Designing a small binder for an acetyltransferase groove

A groove that mixes oily side chains, charges and exposed backbone poses a double problem: a binder must cover the nonpolar surface while replacing the hydrogen bonds that polar groups lose when water leaves. The site here lay on an N-acetyltransferase domain-containing protein, and the binder was an 86-residue miniprotein.

Target sequence: MNNNFSFKKIDEMTSREMFAVARLRNETFVAEQKITLPDLDDQDLTAVQVFLLNEKQTDALATCRLFVEKDKWMLGRVAVSKKSRGQSLGKKMLLAVHNYLKEQNASALYCHAQMHVKPFYEKLGYQTCGEPFDEGGVEHIMMKKSLS

Starting binder: SRKLKIVEKFKKEDKDAWNYLRDLLPDDYEKIKDEDKKVELALEAAKGVVEFYEKNGMKSTPEATIGNITREEFEKIKKLYELLKQ

A model of the two together, with the target as the first chain:
Amino acid sequence: MNNNFSFKKIDEMTSREMFAVARLRNETFVAEQKITLPDLDDQDLTAVQVFLLNEKQTDALATCRLFVEKDKWMLGRVAVSKKSRGQSLGKKMLLAVHNYLKEQNASALYCHAQMHVKPFYEKLGYQTCGEPFDEGGVEHIMMKKSLS
Amino acid sequence: SRKLKIVEKFKKEDKDAWNYLRDLLPDDYEKIKDEDKKVELALEAAKGVVEFYEKNGMKSTPEATIGNITREEFEKIKKLYELLKQ
Repeated sequence: MNNNFSFKKIDEMTSREMFAVARLRNETFVAEQKITLPDLDDQDLTAVQVFLLNEKQTDALATCRLFVEKDKWMLGRVAVSKKSRGQSLGKKMLLAVHNYLKEQNASALYCHAQMHVKPFYEKLGYQTCGEPFDEGGVEHIMMKKSLS
Repeated sequence: SRKLKIVEKFKKEDKDAWNYLRDLLPDDYEKIKDEDKKVELALEAAKGVVEFYEKNGMKSTPEATIGNITREEFEKIKKLYELLKQ
């Protein structure tokens, strides 16, 4: 059983853990073109932060966050370190998330997926729902995974 | 096939860009024997990335992604797409 992901509210994290998570998010979401929405926001204060650190505990290898909005569990801020690309770490993380949420008696997990990454979520059992919508000037679609 | 050789060269020479595309491919991609299918899958993944970023002007958000690519990685993926689509 390789289930080393941490699930912590921000108040349960050390400052070093949150810095490592924030650094990975900053590295991941900054491109030569700037992202159109703030990465860090007030949802980080109430979300369950999900992360895996390297052996030295200095860097996050993968992270995401989970929060409830309008009675729906939402997934966001999915980031896998560049060095960890191609090792299925994103898949491993989301499988751990699905198990965690089943233990929380959640019936489904939702995300706002950018259109080009639909295949990643589809192979994990997510399906599109609703119509495409604009968020931050970028086209997204709601995707849902049943957890029952 | 000639196009599969293009994909294999990309994997070897443009590893960071390939690793980005790899998360968009089936888990068993490397085991696929049908060369035309293997090329088609790589083409469709590259197409999705190129069309998304060209439509959105290289903009992105931190919502449900697998990460952002650099402009350098994007240009390599675009070249792969153009070579594979003919």

Nothing was measured in a laboratory; every structure was computed, and each effect was judged from a model's prediction. The binder began with its second and third helices against the target and a loop, residues 59 to 68, lying in the groove. Each variant was built on the running best and compared with it. Mutated residues always belong to the binder, and their contact partners to the target.

The first variant was Leu25→Phe + Phe52→Trp + Thr61→Gln. Leu25's backbone had hydrogen-bonded to Lys123, Phe52 had rested on Gln114, His116 and Val138, and Thr61 had hydrogen-bonded to Gln114 and His140. It ranked lower. Trp52 kept the same partners, but the bond to Lys123 disappeared and Gln61 retained only a backbone bond to Gln114, perhaps being too long to place its polar tip as threonine had.

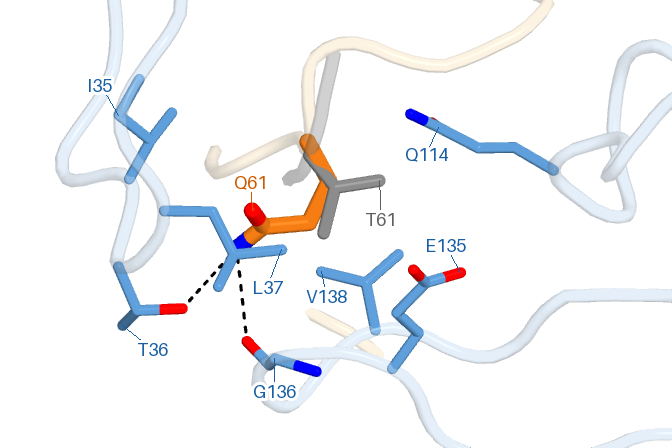
Thr61→Gln near the target's Gln114, Glu135 and Val138, with the old side chain gray, the new one orange and target residues blue. These views use one predicted model apiece and draw its polar contacts as dashes; the text goes by what most predictions agree on, which may be fewer bonds.

Leu24→Arg + Leu25→Lys + Asp27→Glu changed residues that had touched Val117, bonded to Lys123, and formed salt bridges with Lys91 and Lys123, respectively. Predicted binding was far worse, and the model could not place the binder reliably. Two new positive charges near target lysines may have been repelled.

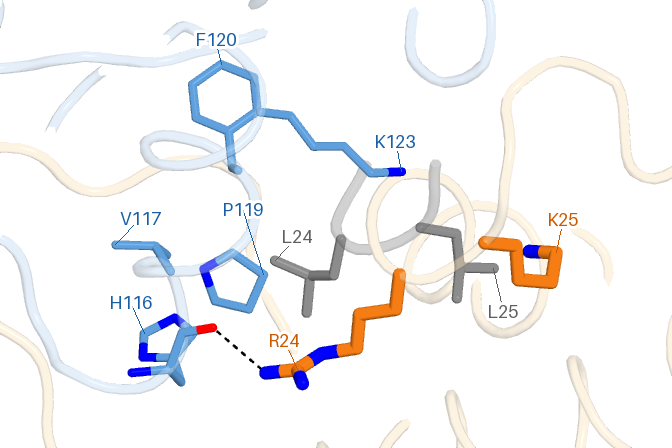
Leu24→Arg and Leu25→Lys beside the target's Val117, Phe120 and Lys123.

Leu24→Pro + Phe52→Leu + Glu73→Ile altered the Val117 contact, the ring against His116, and an acid paired with Lys82 and Arg85. This variant ranked far lower, with no dependable arrangement. Proline can disrupt a helix, and isoleucine cannot form salt bridges; either could have mattered.

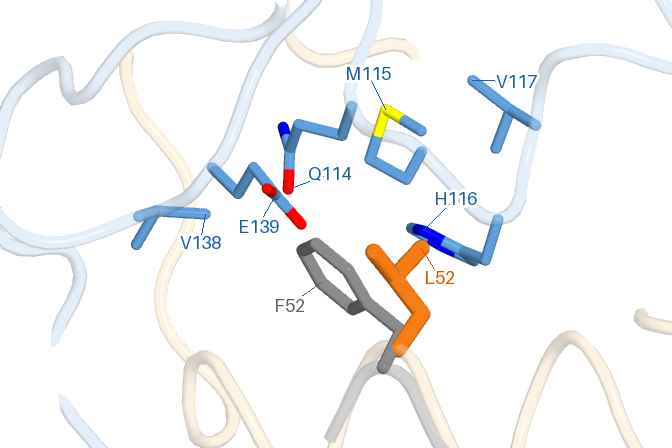
Phe52→Leu near the target's Gln114, His116 and Val138, with the variant laid onto the earlier design's pose.

In Glu63→Lys + Thr65→Tyr + Asn68→Ser, the glutamate had paired with Arg77, the threonine had touched Phe29 and bonded through its backbone to Tyr121, and Asn68's backbone had bonded to Arg85. The variant was predicted to bind far worse. Its position was uncertain, but reversing the charge opposite Arg77 was a plausible cause.

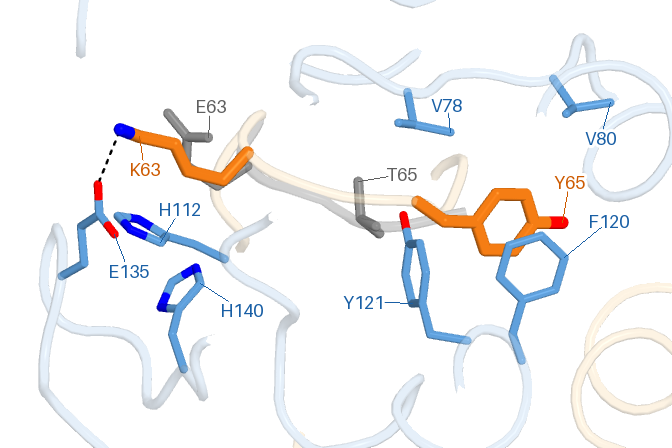
Glu63→Lys and Thr65→Tyr among the target's His112, Phe120, Tyr121 and Glu135.

Thr61→Glu + Asn68→Ile + Glu72→Asn replaced the partners of His140 and Arg85, along with an acid that had no steady contact. The ranking fell sharply and no trustworthy complex emerged. Burying a charge in threonine's place may have been costly.

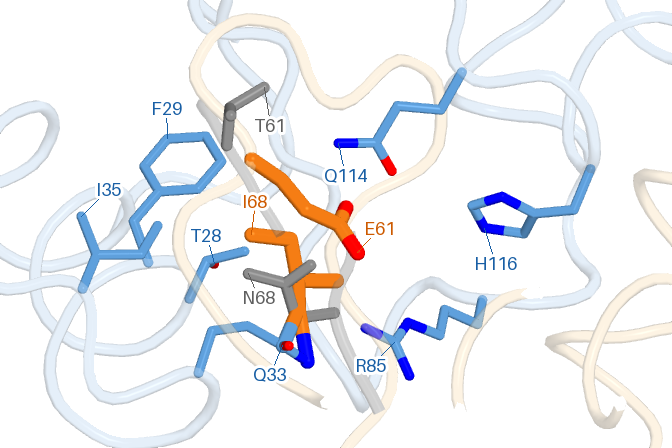
Thr61→Glu and Asn68→Ile with the target's Gln33, Arg85 and Gln114.

Leu24→Ile + Thr61→Val + Asn68→Leu revisited the residues contacting Val117, His140 and Arg85. It too ranked far lower, without a settled position. Valine has threonine's shape but no hydroxyl, suggesting that hydrogen bonding mattered at 61, although the other mutations could also have been responsible.

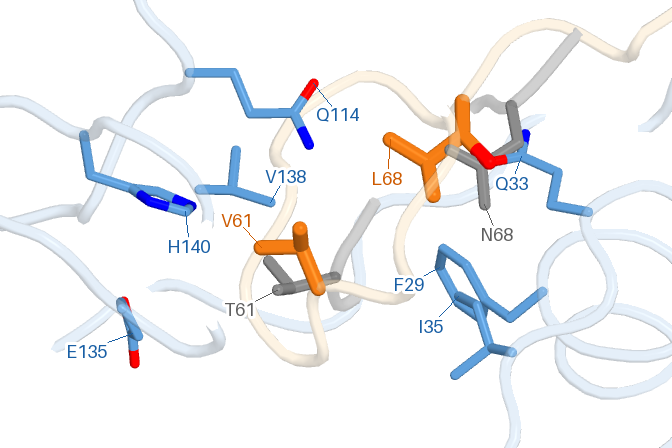
Thr61→Val and Asn68→Leu with the target's Gln33, Gln114 and His140.

Tyr53→Leu + Thr65→Leu + Ile66→Tyr changed residues lying against His116, Phe29, and the Val117 and Phe120 patch, respectively. The model predicted worse binding. Leu53 lost contact, Leu65 took over the patch, and Tyr66 lay against Val80 and Arg85. Backbone bonds from the binder's Pro62 and Glu63 vanished, so the loop probably sat less well.

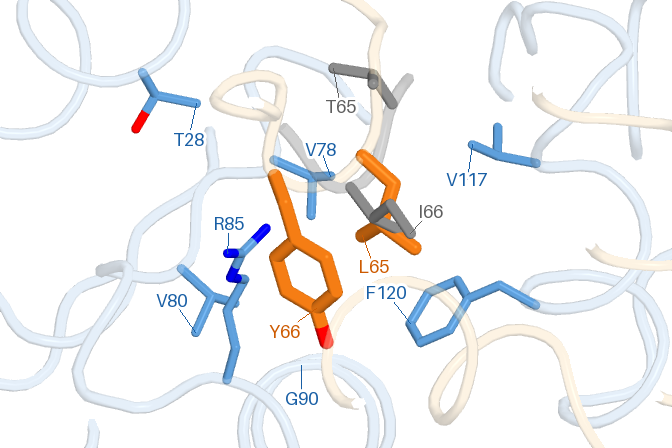
Ile66→Tyr and Thr65→Leu among the target's Val80, Arg85, Val117 and Phe120.

Asp16→Ser + Gly67→Gln + Glu73→Pro replaced both acids paired with Lys82, plus a glycine that had grazed Thr28 and Val78. The result ranked far lower. Ser16 and Pro73 held no steady contacts, while Gln67 only brushed Arg85 and His116. The lost salt bridges, or lost flexibility at glycine, could explain this.

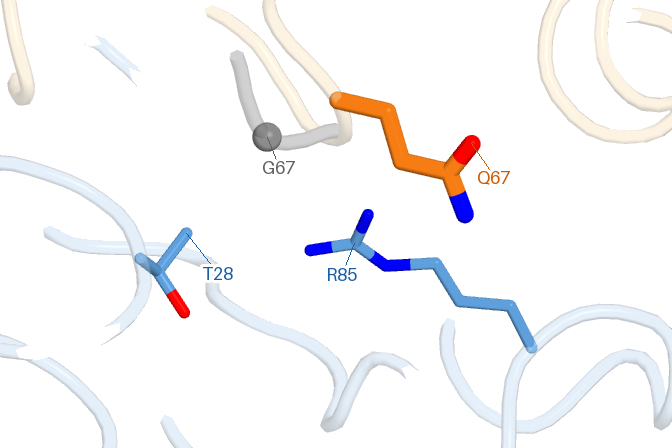
Gly67→Gln near the target's Thr28 and Arg85.

For Asn19→Tyr + Thr65→Ala + Ile66→Phe, the original partners were Arg85 and Gly86 at 19, Phe29 and Tyr121 at 65, and Val117 and Phe120 at 66. Binding was predicted to be worse. Tyr19 kept its neighbours, but Ala65 made only faint contact and Phe66 held Phe120 alone, likely leaving the groove less well filled.

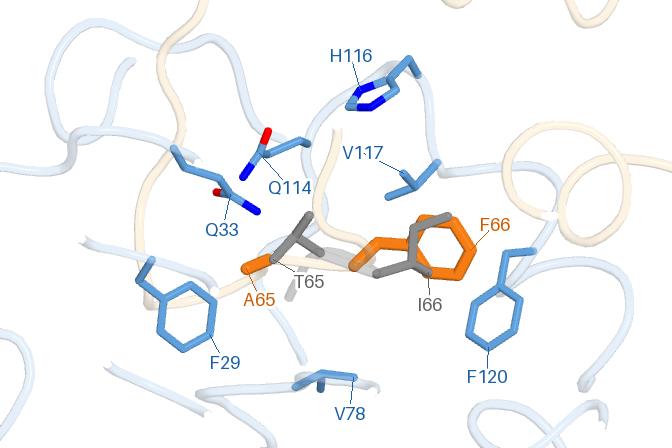
Thr65→Ala and Ile66→Phe near the target's Val78, Val117 and Phe120.

Thr61→Tyr + Pro62→Ser + Arg71→Lys changed the partner of Gln114 and His140, a proline nestled against Phe29, Ile35 and Arg77, and an arginine without steady contact. It ranked far lower. Tyr61 lay against Leu37 and Glu135 without bonding to His140, and Ser62 touched only Gln114. Losing proline's rigidity and nonpolar surface may have loosened the loop.

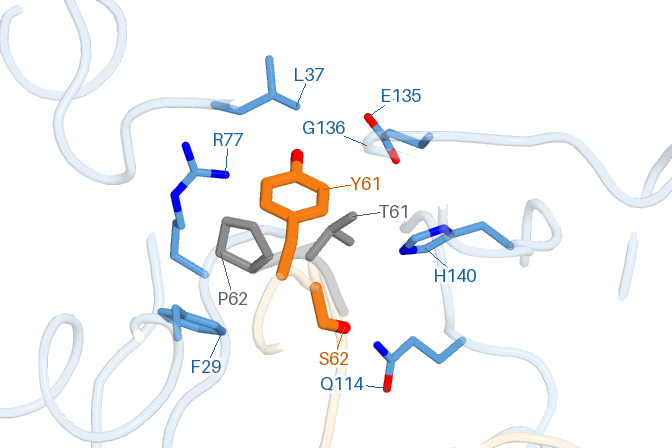
Thr61→Tyr and Pro62→Ser with the target's Phe29, Leu37, Arg77 and Gln114.

Before Lys59→Arg + Ala64→His + Glu73→Lys, Lys59 had touched Thr36 and Glu73 had paired with Lys82 and Arg85. Ala64 had sat against Cys111, Ala113 and Tyr121, sharing backbone bonds with His112 and Gln114. Far worse binding was predicted. Arg59 moved to Gly137, His64 bonded to Tyr121 but lost both backbone bonds, and Lys73 paired with Glu32 while lying near Arg85's like charge. Crowding and repulsion may have outweighed the new bonds.

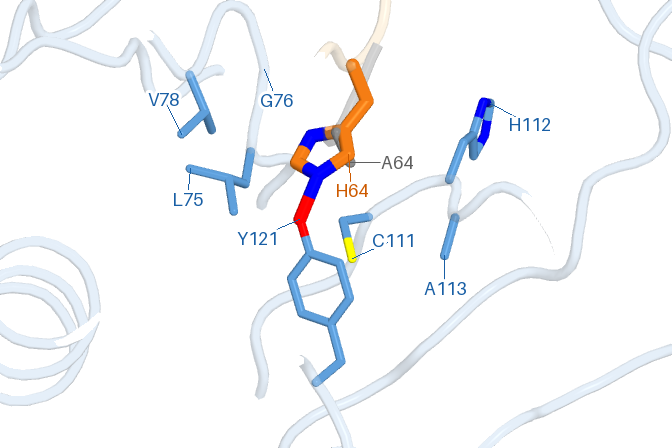
Ala64→His among the target's Cys111, His112, Ala113 and Tyr121.

Asp27→Gln + Ala64→Phe + Glu73→Trp changed that same tucked-in alanine and two acids paired with target lysines. The variant ranked far lower and could not be positioned with confidence. Again, bulk at 64 and missing negative charge were both candidate causes.

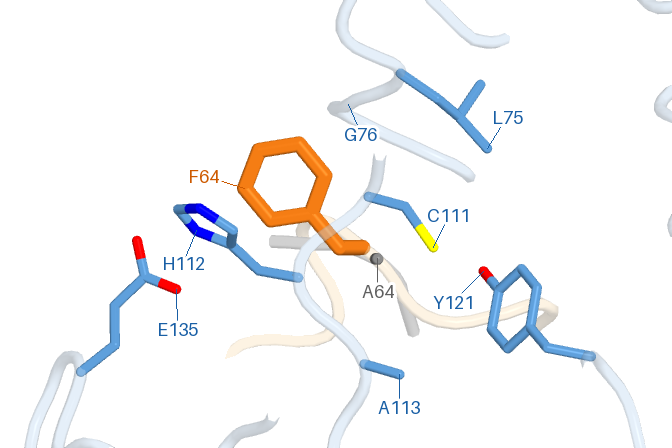
Ala64→Phe beside the target's Leu75, Cys111, Ala113 and Tyr121.

Pro26→Val + Thr65→Asn + Asn68→Arg changed a proline that had only brushed Lys123, the threonine at Phe29 and Tyr121, and the asparagine bonded to Arg85. This variant ranked higher and became the running best. Val26 nestled among Lys91, Phe120, Lys123 and Leu124 and made a backbone bond to Lys91, perhaps because valine has the backbone NH that proline lacks. Asn65 touched Gln114, while Arg68 added a hydrogen bond to Gln33. No mutation could be credited alone.

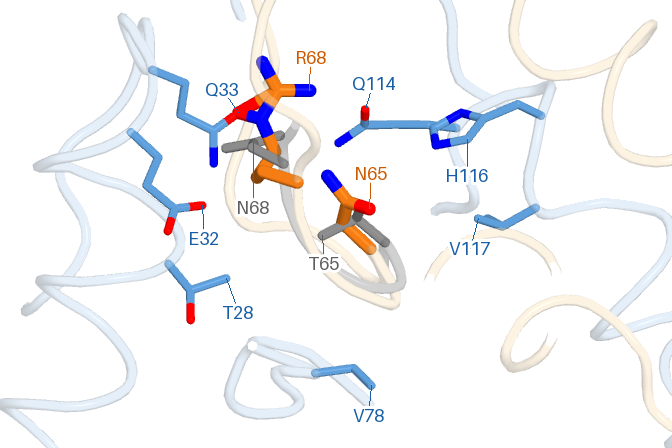
Asn68→Arg and Thr65→Asn with the target's Glu32, Gln33 and Gln114.

On this new background came Asn19→Tyr + Leu24→Lys + Ser60→Gly. Asn19 had lain against Arg85 and Gly86, Leu24 now only grazed Val117 and Phe120, and Ser60 had bonded to Gln114. It was predicted to bind far worse, with no reliable placement. Lysine may have suited the nonpolar surroundings poorly, or glycine may have slackened the loop.

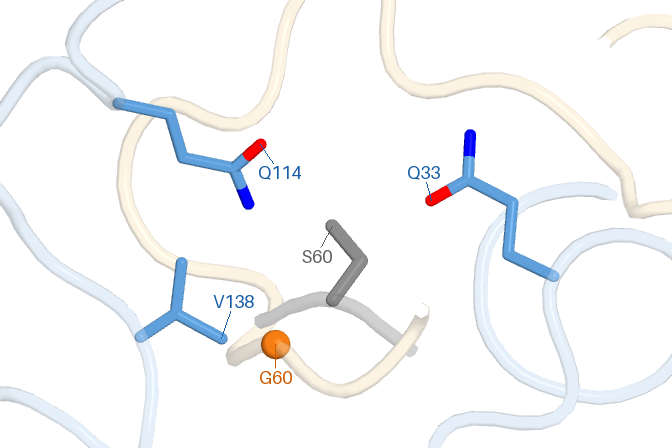
Ser60→Gly near the target's Gln33, Gln114 and Val138.

Arg22→Glu + Asn65→Phe + Thr70→Ile replaced residues touching Gly86 and Gln114 and one with no steady partner. The ranking rose, and these mutations were carried forward. Phe65 settled among Val78, Val117, Phe120 and Tyr121, whereas Glu22 and Ile70 merely brushed Gly86 and Glu32. Burying a ring in this nonpolar pocket was a likely contributor, though it was not isolated, and the similar tyrosine had fared badly in other company.

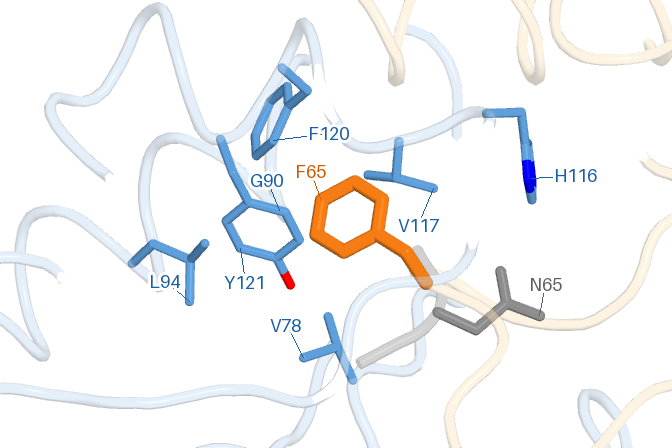
Asn65→Phe among the target's Val78, Val117, Phe120 and Tyr121.

Asp23→Ser + Asp27→Gln + Glu63→Tyr replaced three acids. Asp23 had bonded to the backbone of Gly86, Gln87 and Ser88, Asp27 had paired with Lys123, and Glu63 with Arg77. The variant ranked far lower, and its placement was unresolved. Neutral side chains probably could not stand in for carboxylates facing backbone NH groups and positive charges.

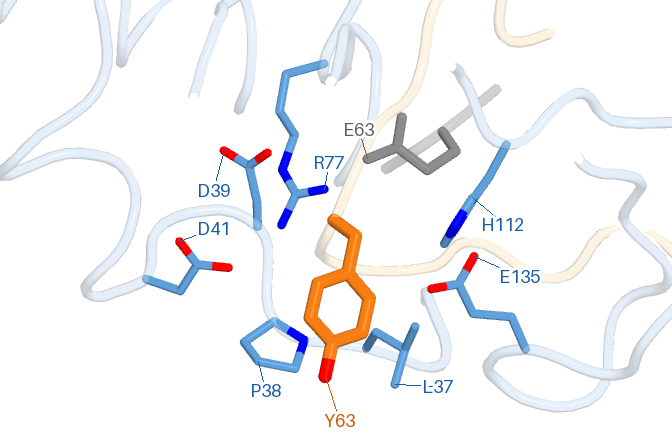
Glu63→Tyr near the target's Asp39, Arg77 and His112, with the variant laid onto the earlier design's pose.

In Glu22→Phe + Leu24→Phe + Arg68→Pro, the first two residues had made only glancing contacts, while Arg68 had touched Gln33 and shared a backbone bond with Thr28. Predicted binding dropped far below the running best. Phe22 met Gly86 and Phe24 met His116 and Val117, but Pro68 lost the Thr28 bond, possibly for want of an NH. The binder's Val26 also lost touch with Leu124.

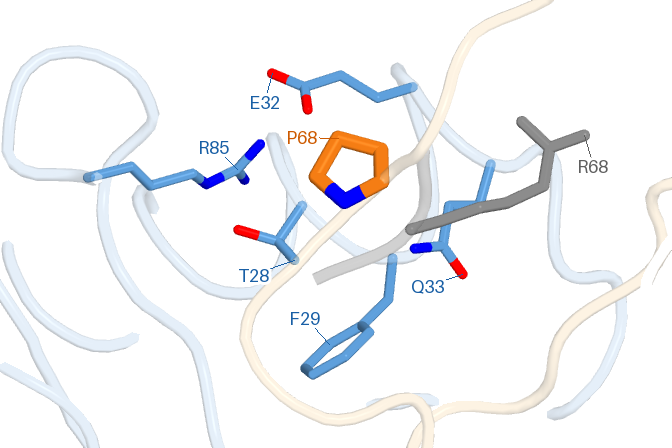
Arg68→Pro beside the target's Thr28, Glu32 and Gln33.

The best design overall carried Arg22→Glu + Pro26→Val + Thr65→Phe + Asn68→Arg + Thr70→Ile. It ranked far higher than the start, with a confidently predicted interface.

Final binder: SRKLKIVEKFKKEDKDAWNYLEDLLVDDYEKIKDEDKKVELALEAAKGVVEFYEKNGMKSTPEAFIGRIIREEFEKIKKLYELLKQ

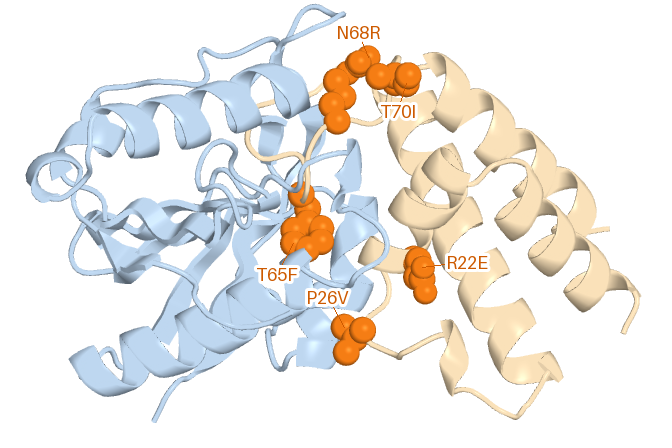
The whole final complex, with the target pale blue, the binder pale orange and side chains that differ from the start as orange spheres.

The predictions favored a binder loop with a small hydroxyl-bearing residue at 61 for the target's Gln114 and His140, proline at 62 against Phe29, and an acid at 63 for Arg77. They also favored a small residue at 64, phenylalanine at 65 in the pocket by Phe120 and Tyr121, and backbone at 66 and 68 free to hydrogen-bond. Outside the loop they favored valine at 26 against Leu124, phenylalanine at 52 against His116, and acids at 16, 23, 27 and 73 facing the target's lysines and the backbone around Gly86.

Losing those acids, enlarging residue 64, replacing the binder's Thr61 or Leu24, and putting proline at 68 all accompanied lower rankings. Because mutations always came in groups, these remain inferred preferences for predicted binding.